User: The target is the putative N-acetyltransferase YhbS.

Target sequence: MMVEQATIGDLPVIVAMRQEASDWLAKKGINQWAVAWPNPEAQAERILSSIRAGETWMIRTDDGDTAATVALDSFSDPQLWTESEQAEPALYLHRLIVRRKFAGLGDDIVEWACRRAGQLGNHWVRIDVWTDNVGLHRYYEQRGFKHVRTLELDYPSGALFQRAATDWREQADADKLAEQPQNLPTSSPN

Starting binder: MALTLEEIMAKLSPEQLKVVDRMIRRAKRQGRDPREVVLERAPRFFNDQTFIFDEDGTVFFGG

Structure prediction before any mutation:
């Protein structure tokens, strides 16, 4: 499998992957994610903006099928992270979608994200999770993320986690997620 | 093209309404316009969801 920076042409596939996941959840009676807010055009435009900023990544099979997508950005939300934390170099992981056909790939994507963050000179990979989403807290904790704090705010995404970017591990299947050479950072991170 | 707060809330699921109600209460305590705060935050909370299918048939999802 290959990790590639998304292009504008990937937008329809990303929208389809989100729809596939929400449709499957809807069959399980979980409908709260079924509708793009406020509409599908705005959702697509938000994803397109991330693509144009170079923040969206695609995980593909060697024959070009799309297995997963993830966003990595450098925006430190000041409502979540202290001024001291905002000054630390970090990448923020969002919108991880692993298709059901490729179940289990999340481990490799998290390791890749940590490795890439370190190669770019970042200290951290960071996430924020809804405070009541215990399953997702555990998912990231089992993958080397450490709880920073939980903010009891009037909005839901107050559980903060981070993993040291020097803490990535080469997987036993290190060939699963190969990054194309043009997507690798330069060798001079300071 | 601007949506009113009532129009925004009318399109939300019960779970999304709980989120927006919390945002409104915080905005009021901070002396901010609740509509502006909701429009700033809602795209991230409602569109940037994670969906992770895992090998054991477990799915991890949401924000």
């Amino acid at each position: 499998m290959m990790v590639e920076q998304a292009t504008i042409g990937d937008l329809p596939v990303i929208v389809a992957m989100r729809q596939e996941a929400s449709d499957w959840l809807a069959k399980k009676g979980i409908n709260q994610w079924a509708v793009a807010w406020p509409n599908p055009e705005a959702q697509a435009e938000r994803i397109l903006s991330s693509i144009r900023a170079g923040e969206t990544w695609m995980i593909r099979t060697d024959d070009g099928d799309t297995a997963a997508t993830v966003a990595l950005d450098s925006f430190s939300d000041p409502q979540l992270w202290t001024e001291s934390e905002q000054a630390e170099p970090a990448l923020y992981l969002h919108r991880l979608i692993v298709r059901r056909k490729f179940a289990g790939l999340g481990d490799d994507i998290v390791e890749w994200a940590c490795r890439r963050a370190g190669q770019l000179g970042n200290h951290w990979v960071r996430i924020d999770v809804w405070t009541d989403n215990v399953g997702l807290h555990r998912y990231y904790e089992q993958r080397g993320f450490k709880h920073v704090r939980t903010l009891e705010l009037d909005y839901p995404s107050g559980a903060l986690f981070q993993r040291a970017a020097t803490d990535w591990r080469e997987q036993a299947d290190a060939d699963k997620l190969a990054e194309q050479p043009q997507n690798l950072p330069t060798s001079s991170p300071n | 093209m601007a949506l009113t707060l009532e129009e925004i809330m009318a399109k939300l699921s019960p779970e999304q309404l709980k989120v927006v109600d919390r945002m409104i209460r915080r905005a009021k305590r901070q002396g901010r316009d609740p509509r502006e705060v909701v429009l700033e935050r809602a795209p991230r909370f409602f569109n940037d969801q994670t969906f992770i299918f895992d090998e054991d048939g477990t799915v991890f999802f949401g924000g």

All structures and binding outcomes here are computer predictions, not measurements.

The first trial changes the binder's Thr50 to Ile. Is this variant predicted to be the better binder?

Advisor: No, it is predicted to be worse. Thr50, on the binder's first strand, lies against the target's Leu96 and Leu136, while Ile keeps only Leu96. Replacing the hydroxyl with extra hydrocarbon may spoil a close fit. The starting design stays.

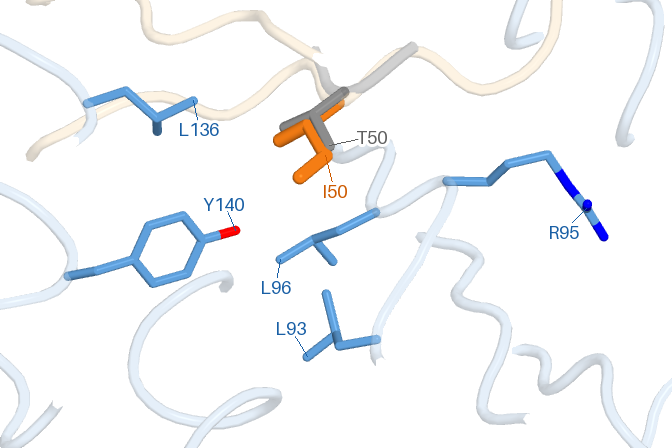
Thr50 to Ile near the target's Leu96 and Leu136, with the old side chain gray, the new one orange and target residues blue. The close-ups each come from a single predicted structure, whose polar contacts are dashed; the text follows the consensus of the predictions, so the two can differ.

User: Will Val19 to Leu let the binder engage the target more strongly?

Advisor: No, the model has it engaging about as strongly. On the binder's second helix, either side chain touches the target's Trp130 and Pro156, so the extra carbon seems to add little. Val19 stays.

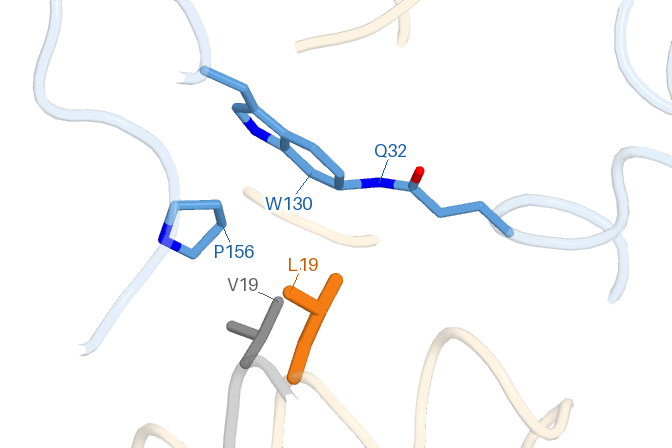
Val19 to Leu beside the target's Gln32, Trp130 and Pro156.

User: Do Phe51 to Glu and Ile52 to Leu together reduce affinity?

Advisor: Yes, predicted affinity falls sharply, and the binder can no longer be placed reliably. Phe51 sits among the target's Ala21, Leu25, Trp33 and Ile97, its backbone hydrogen bonded to Leu96 and Val98 there. Ile52 touches the target's Leu96, Val98 and Tyr139. Burying a charge at 51 is probably costly, but the edits cannot be separated. Both are dropped.

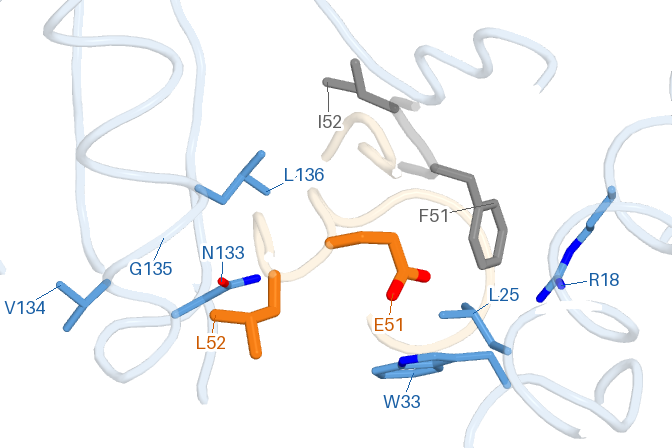
Phe51 to Glu and Ile52 to Leu, overlaid on the earlier design's pose, with the target's Leu25, Trp33 and Leu136.

User: Does Gly63 to His weaken the binder's hold?

Advisor: No, the modelled hold is much the same. This terminal residue keeps its backbone hydrogen bonds to the target's Trp130 and Asn133, and His adds bonds to Asp128 and Ser157. These may merely replace bonds to water. Gly63 stays.

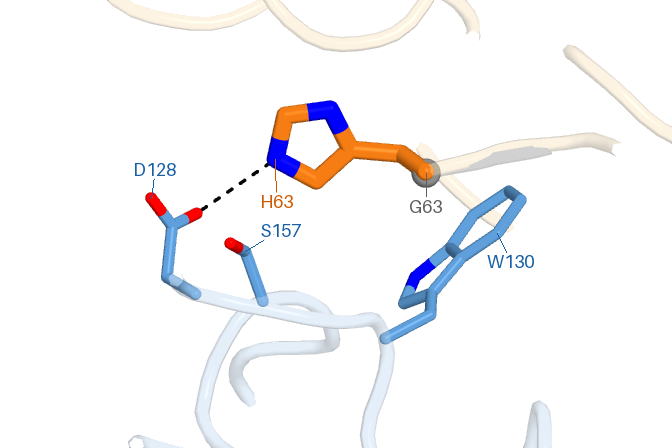
Gly63 to His with the target's Asp128, Trp130 and Ser157.

User: My colleague thinks Phe53 to Tyr binds more poorly than the best design so far. Is that so?

Advisor: No, predicted binding is comparable. Both rings, on the first strand, rest against the target's Trp24, Arg99, Arg100 and Ala103, and both residues pair with its Gly104 through the backbone. Tyr trades the target's Ala21 for Val98, with no evident use for its hydroxyl. Phe53 stays.

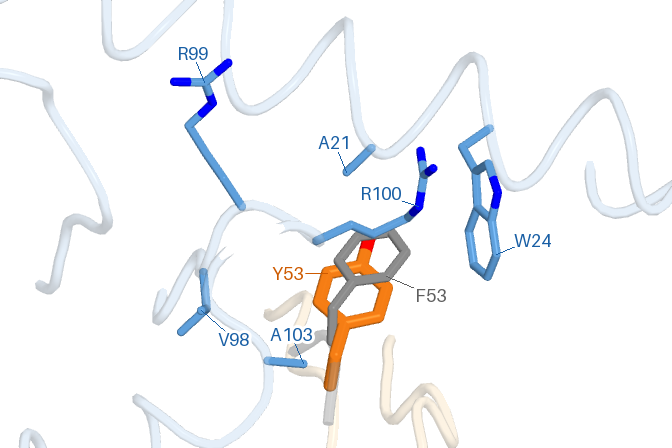
Phe53 to Tyr among the target's Trp24, Arg99, Arg100 and Ala103.

User: Is Thr50 to Trp predicted to make a better binder?

Advisor: No, the prediction is worse. Trp keeps the target's Leu96 and Leu136 and also reaches Leu93, His94, Ile127 and Tyr140, but the binder's Ile52 loses the target's Val98. Since Ile also fared worse, this spot seems to prefer something small and polar. Thr50 stays.

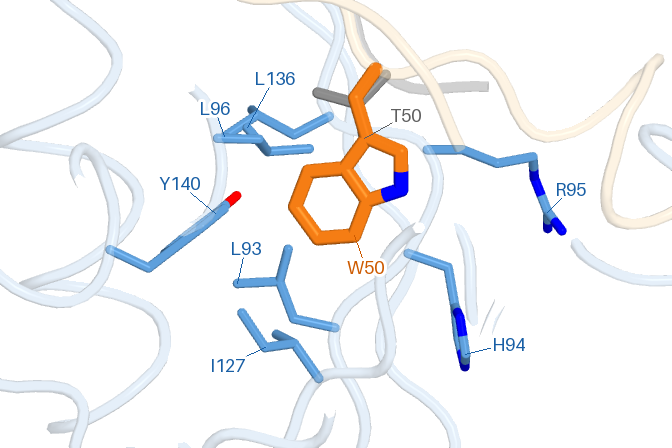
Thr50 to Trp among the target's Leu93, His94, Leu96, Ile127, Leu136 and Tyr140.

User: Will Ile52 to Trp strengthen engagement?

Advisor: No, computed engagement is far weaker, with no dependable bound arrangement. Ile52 fits against the target's Leu96, Val98 and Tyr139, where an indole ring is probably too bulky. The edit is discarded.

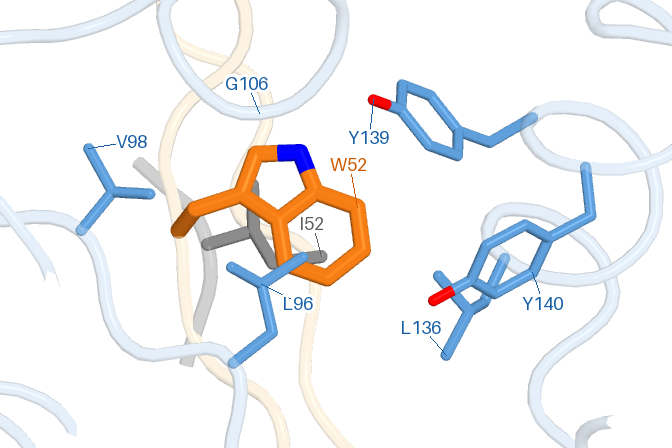
Ile52 to Trp beside the target's Leu96, Val98 and Tyr139.

User: Does combining Arg44 to Gln with Ile52 to Trp reduce affinity?

Advisor: Yes, expected affinity drops steeply, and the placement is again uncertain. Arg44, on the third helix, forms a salt bridge with the target's Asp128 that neutral Gln cannot make. But Trp52 alone already causes such a drop, so this says little about position 44. Neither edit is kept.

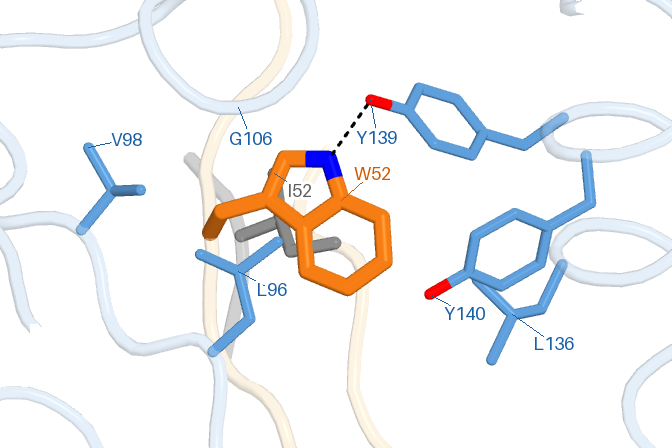
Ile52 to Trp with the target's Leu96, Val98, Leu136 and Tyr139.

User: Do Phe51 to His and Phe60 to Glu loosen the hold?

Advisor: Yes, the predicted hold is greatly reduced, and the model settles on no trustworthy complex. Phe60, on the second strand, covers the target's Gly135, Leu136 and Tyr139. Both edits put polar groups where nonpolar rings meet largely nonpolar surfaces, a likely cause, though their shares are unknown. Both are dropped.

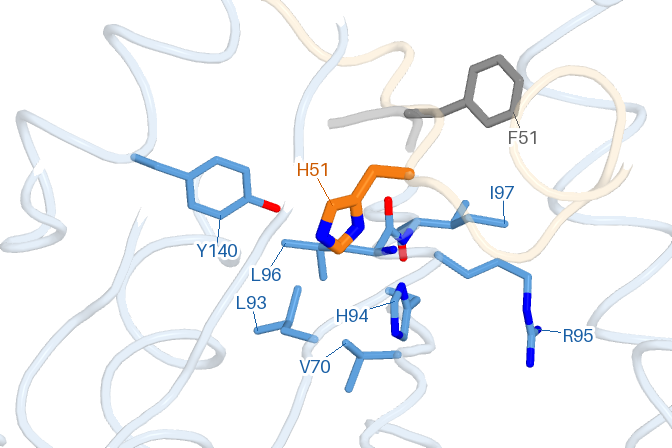
Phe51 to His, overlaid on the earlier design's pose, with the target's Arg95, Leu96 and Ile97.

User: Is my colleague right that Ala42 to Leu with Gly63 to Ala binds more poorly?

Advisor: No, modelled binding is comparable. Position 42, on the third helix, touches the target's Trp37 either way. Ala63 leans on the target's Trp130 but loses the backbone bond to Asn133, so gains and losses may cancel. The starting design remains the best design so far.

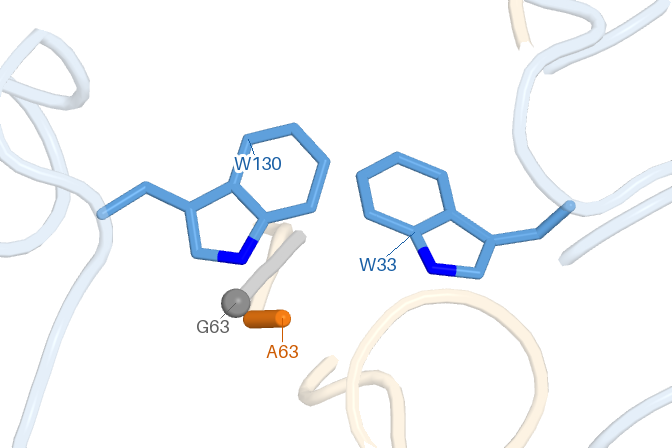
Gly63 to Ala near the target's Trp33 and Trp130.

User: Is the variant with Arg29 to Tyr and Gln49 to Val predicted to be better?

Advisor: Yes, it is predicted to be better. On the second helix, Arg29's salt bridge with the target's Asp154 disappears, and Tyr finds no consistent partner. In the loop before the first strand, Val49 keeps Gln's contact with the target's Trp33 and adds Arg18. The binder's Ser13 and Glu15 also gain hydrogen bonds to the backbone of the target's Asn31. A compact nonpolar residue plausibly suits Trp33, but neither edit is tested alone. Both are carried forward.

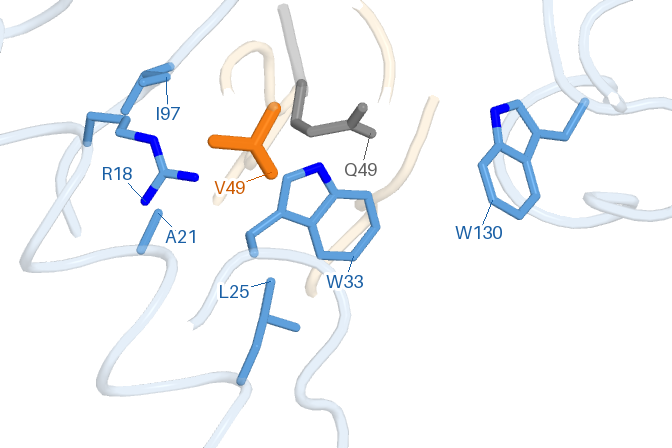
Gln49 to Val near the target's Arg18, Leu25 and Trp33.

User: Will Arg26 to Glu with Asn47 to Asp give stronger engagement?

Advisor: No, predicted engagement is weaker. Arg26, on the second helix, lies against the target's Leu153 and Asp154, while Glu has no lasting contact, perhaps repelled by that aspartate. On the third helix, Asp47 gains a salt bridge with the target's Arg46 but loses Asn's contact with the target's Trp37, including a hydrogen bond to its backbone. Either edit could be responsible, and neither is kept.

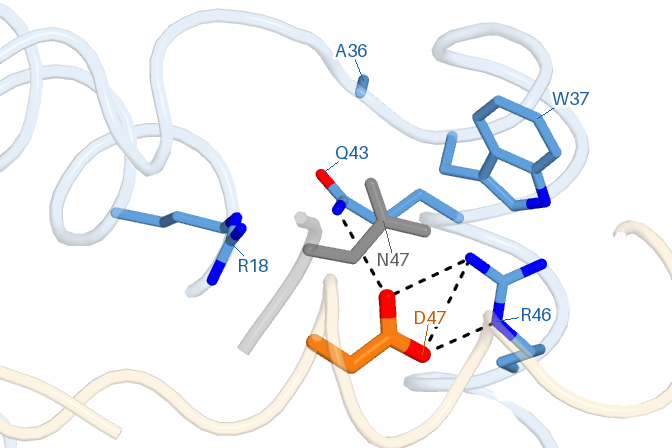
Asn47 to Asp with the target's Arg18, Trp37, Gln43 and Arg46.

User: Does Asp48 to Glu reduce affinity?

Advisor: No, computed affinity seems steady. Either acid in this loop forms a salt bridge with the target's Arg46, touches Arg95 and bonds to Trp33 through its backbone. Flexible arginines can probably accommodate both lengths. Asp48 stays.

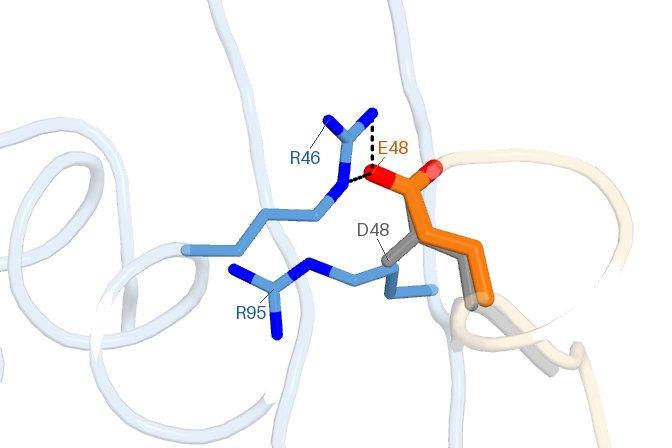
Asp48 to Glu with the target's Arg46 and Arg95.

User: Do Met23 to Ile and Phe51 to Ile weaken the hold?

Advisor: No, the predicted hold becomes firmer. Position 23, on the second helix, only grazes the target, at Tyr155 before and Pro156 after. Ile51 keeps Phe's current contacts with the target's Ala21, Trp24 and Leu25 and its backbone pairing, and adds Ile97. The binder's Thr50 also gains a hydrogen bond to the backbone of the target's Leu96. Unlike Glu and His, Ile is nonpolar and favors strands, which may help, though the credit belongs to the pair. Both are carried forward.

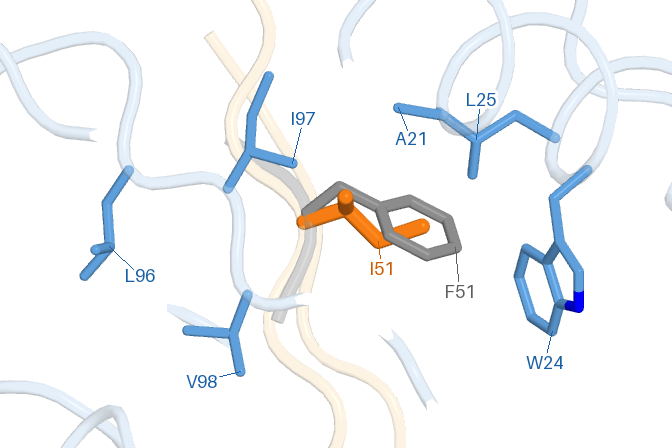
Phe51 to Ile among the target's Ala21, Trp24, Leu25 and Ile97.

User: My colleague expects Ser13 to Thr to bind more poorly than the best design so far. Do you agree?

Advisor: No, it is predicted to bind more strongly. Ser13, in the loop before the second helix, now only brushes the target's Asn31. Thr rests against that residue and hydrogen bonds to its backbone, perhaps because the added methyl steadies the hydroxyl. The edit is carried forward.

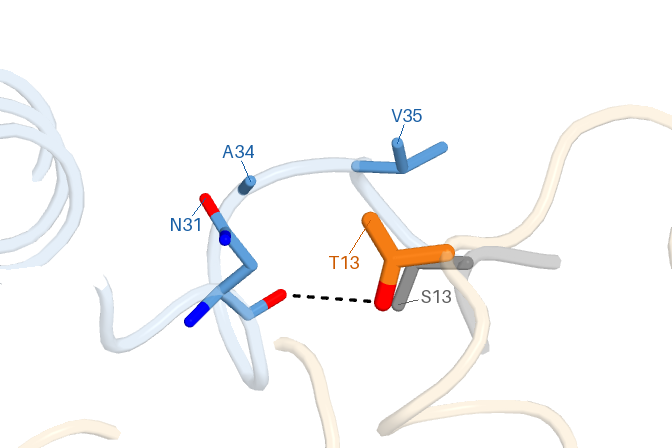
Ser13 to Thr near the target's Asn31, Ala34 and Val35.

User: Is Phe46 to Leu with Asn47 to Asp predicted to be better?

Advisor: No, it is predicted to be far worse. Leu46, on the third helix, still touches the target's Trp37 but loses the backbone bond to Arg18. Asp47 keeps Asn's contacts and adds salt bridges with the target's Arg18 and Arg46. Elsewhere, the binder's Leu5 and Ile8 lose the target's Trp37 and Pro38, respectively, and Thr13 loses its hydrogen bond. Removing the ring may loosen the cluster around Trp37, but Asp47 appears in another weaker variant too, so the blame is unresolved. Both are dropped.

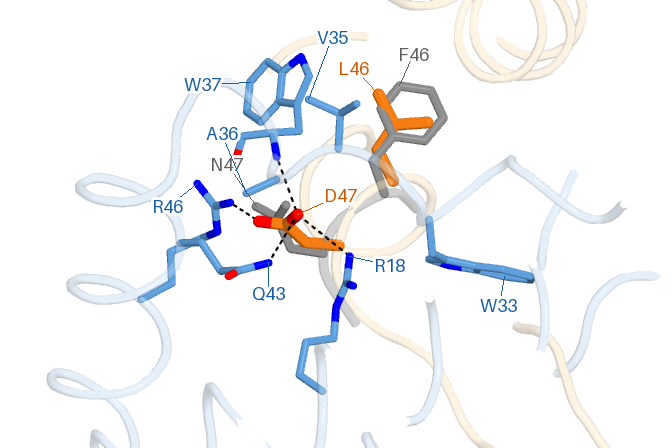
Phe46 to Leu and Asn47 to Asp with the target's Arg18, Trp37, Gln43 and Arg46.

User: Which design is best overall, and what does this target want from a binder?

Advisor: The best carries Ser13 to Thr, Met23 to Ile, Arg29 to Tyr, Gln49 to Val and Phe51 to Ile. It is predicted to bind far better than the start, with a confidently modelled interface.

Final binder: MALTLEEIMAKLTPEQLKVVDRIIRRAKYQGRDPREVVLERAPRFFNDVTIIFDEDGTVFFGG

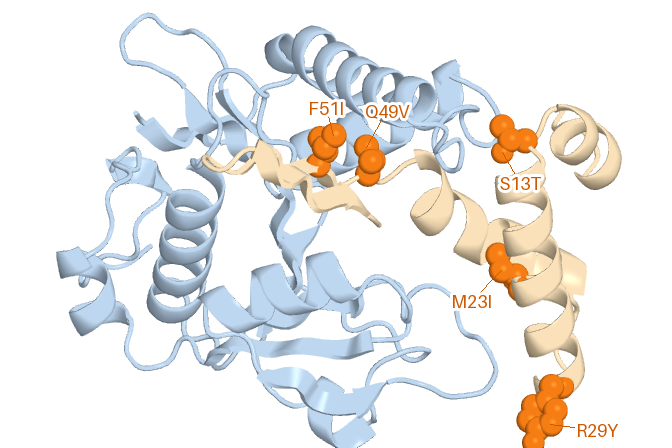
The whole final complex, with the target pale blue, the binder pale orange and side chains that differ from the start as orange spheres.

The predictions favor a binder strand that pairs with the target's Leu96 and Val98 and carries closely fitting side chains. That means small, polar Thr at 50, nonpolar Ile at 51 and 52, and Phe or Tyr at 53. Val49 and Phe60 cover nearby nonpolar surface, though neither is tested alone.

Around that strand, the favored design keeps Phe46 and neutral Asn47 against the target's Trp37, an acid at 48 facing the target's Arg46, and Thr13 bonded to the backbone of the target's Asn31. The substitutions tried at binder positions 19, 42 and 63 make little difference.

The predictions argue against Ile or Trp at 50 and Trp at 52. From paired edits only, they also disfavor polar replacements at 51 and 60, Glu at 26, Leu at 46 and Asp at 47. Added contacts or salt bridges do not by themselves raise predicted affinity; a good fit appears to matter more.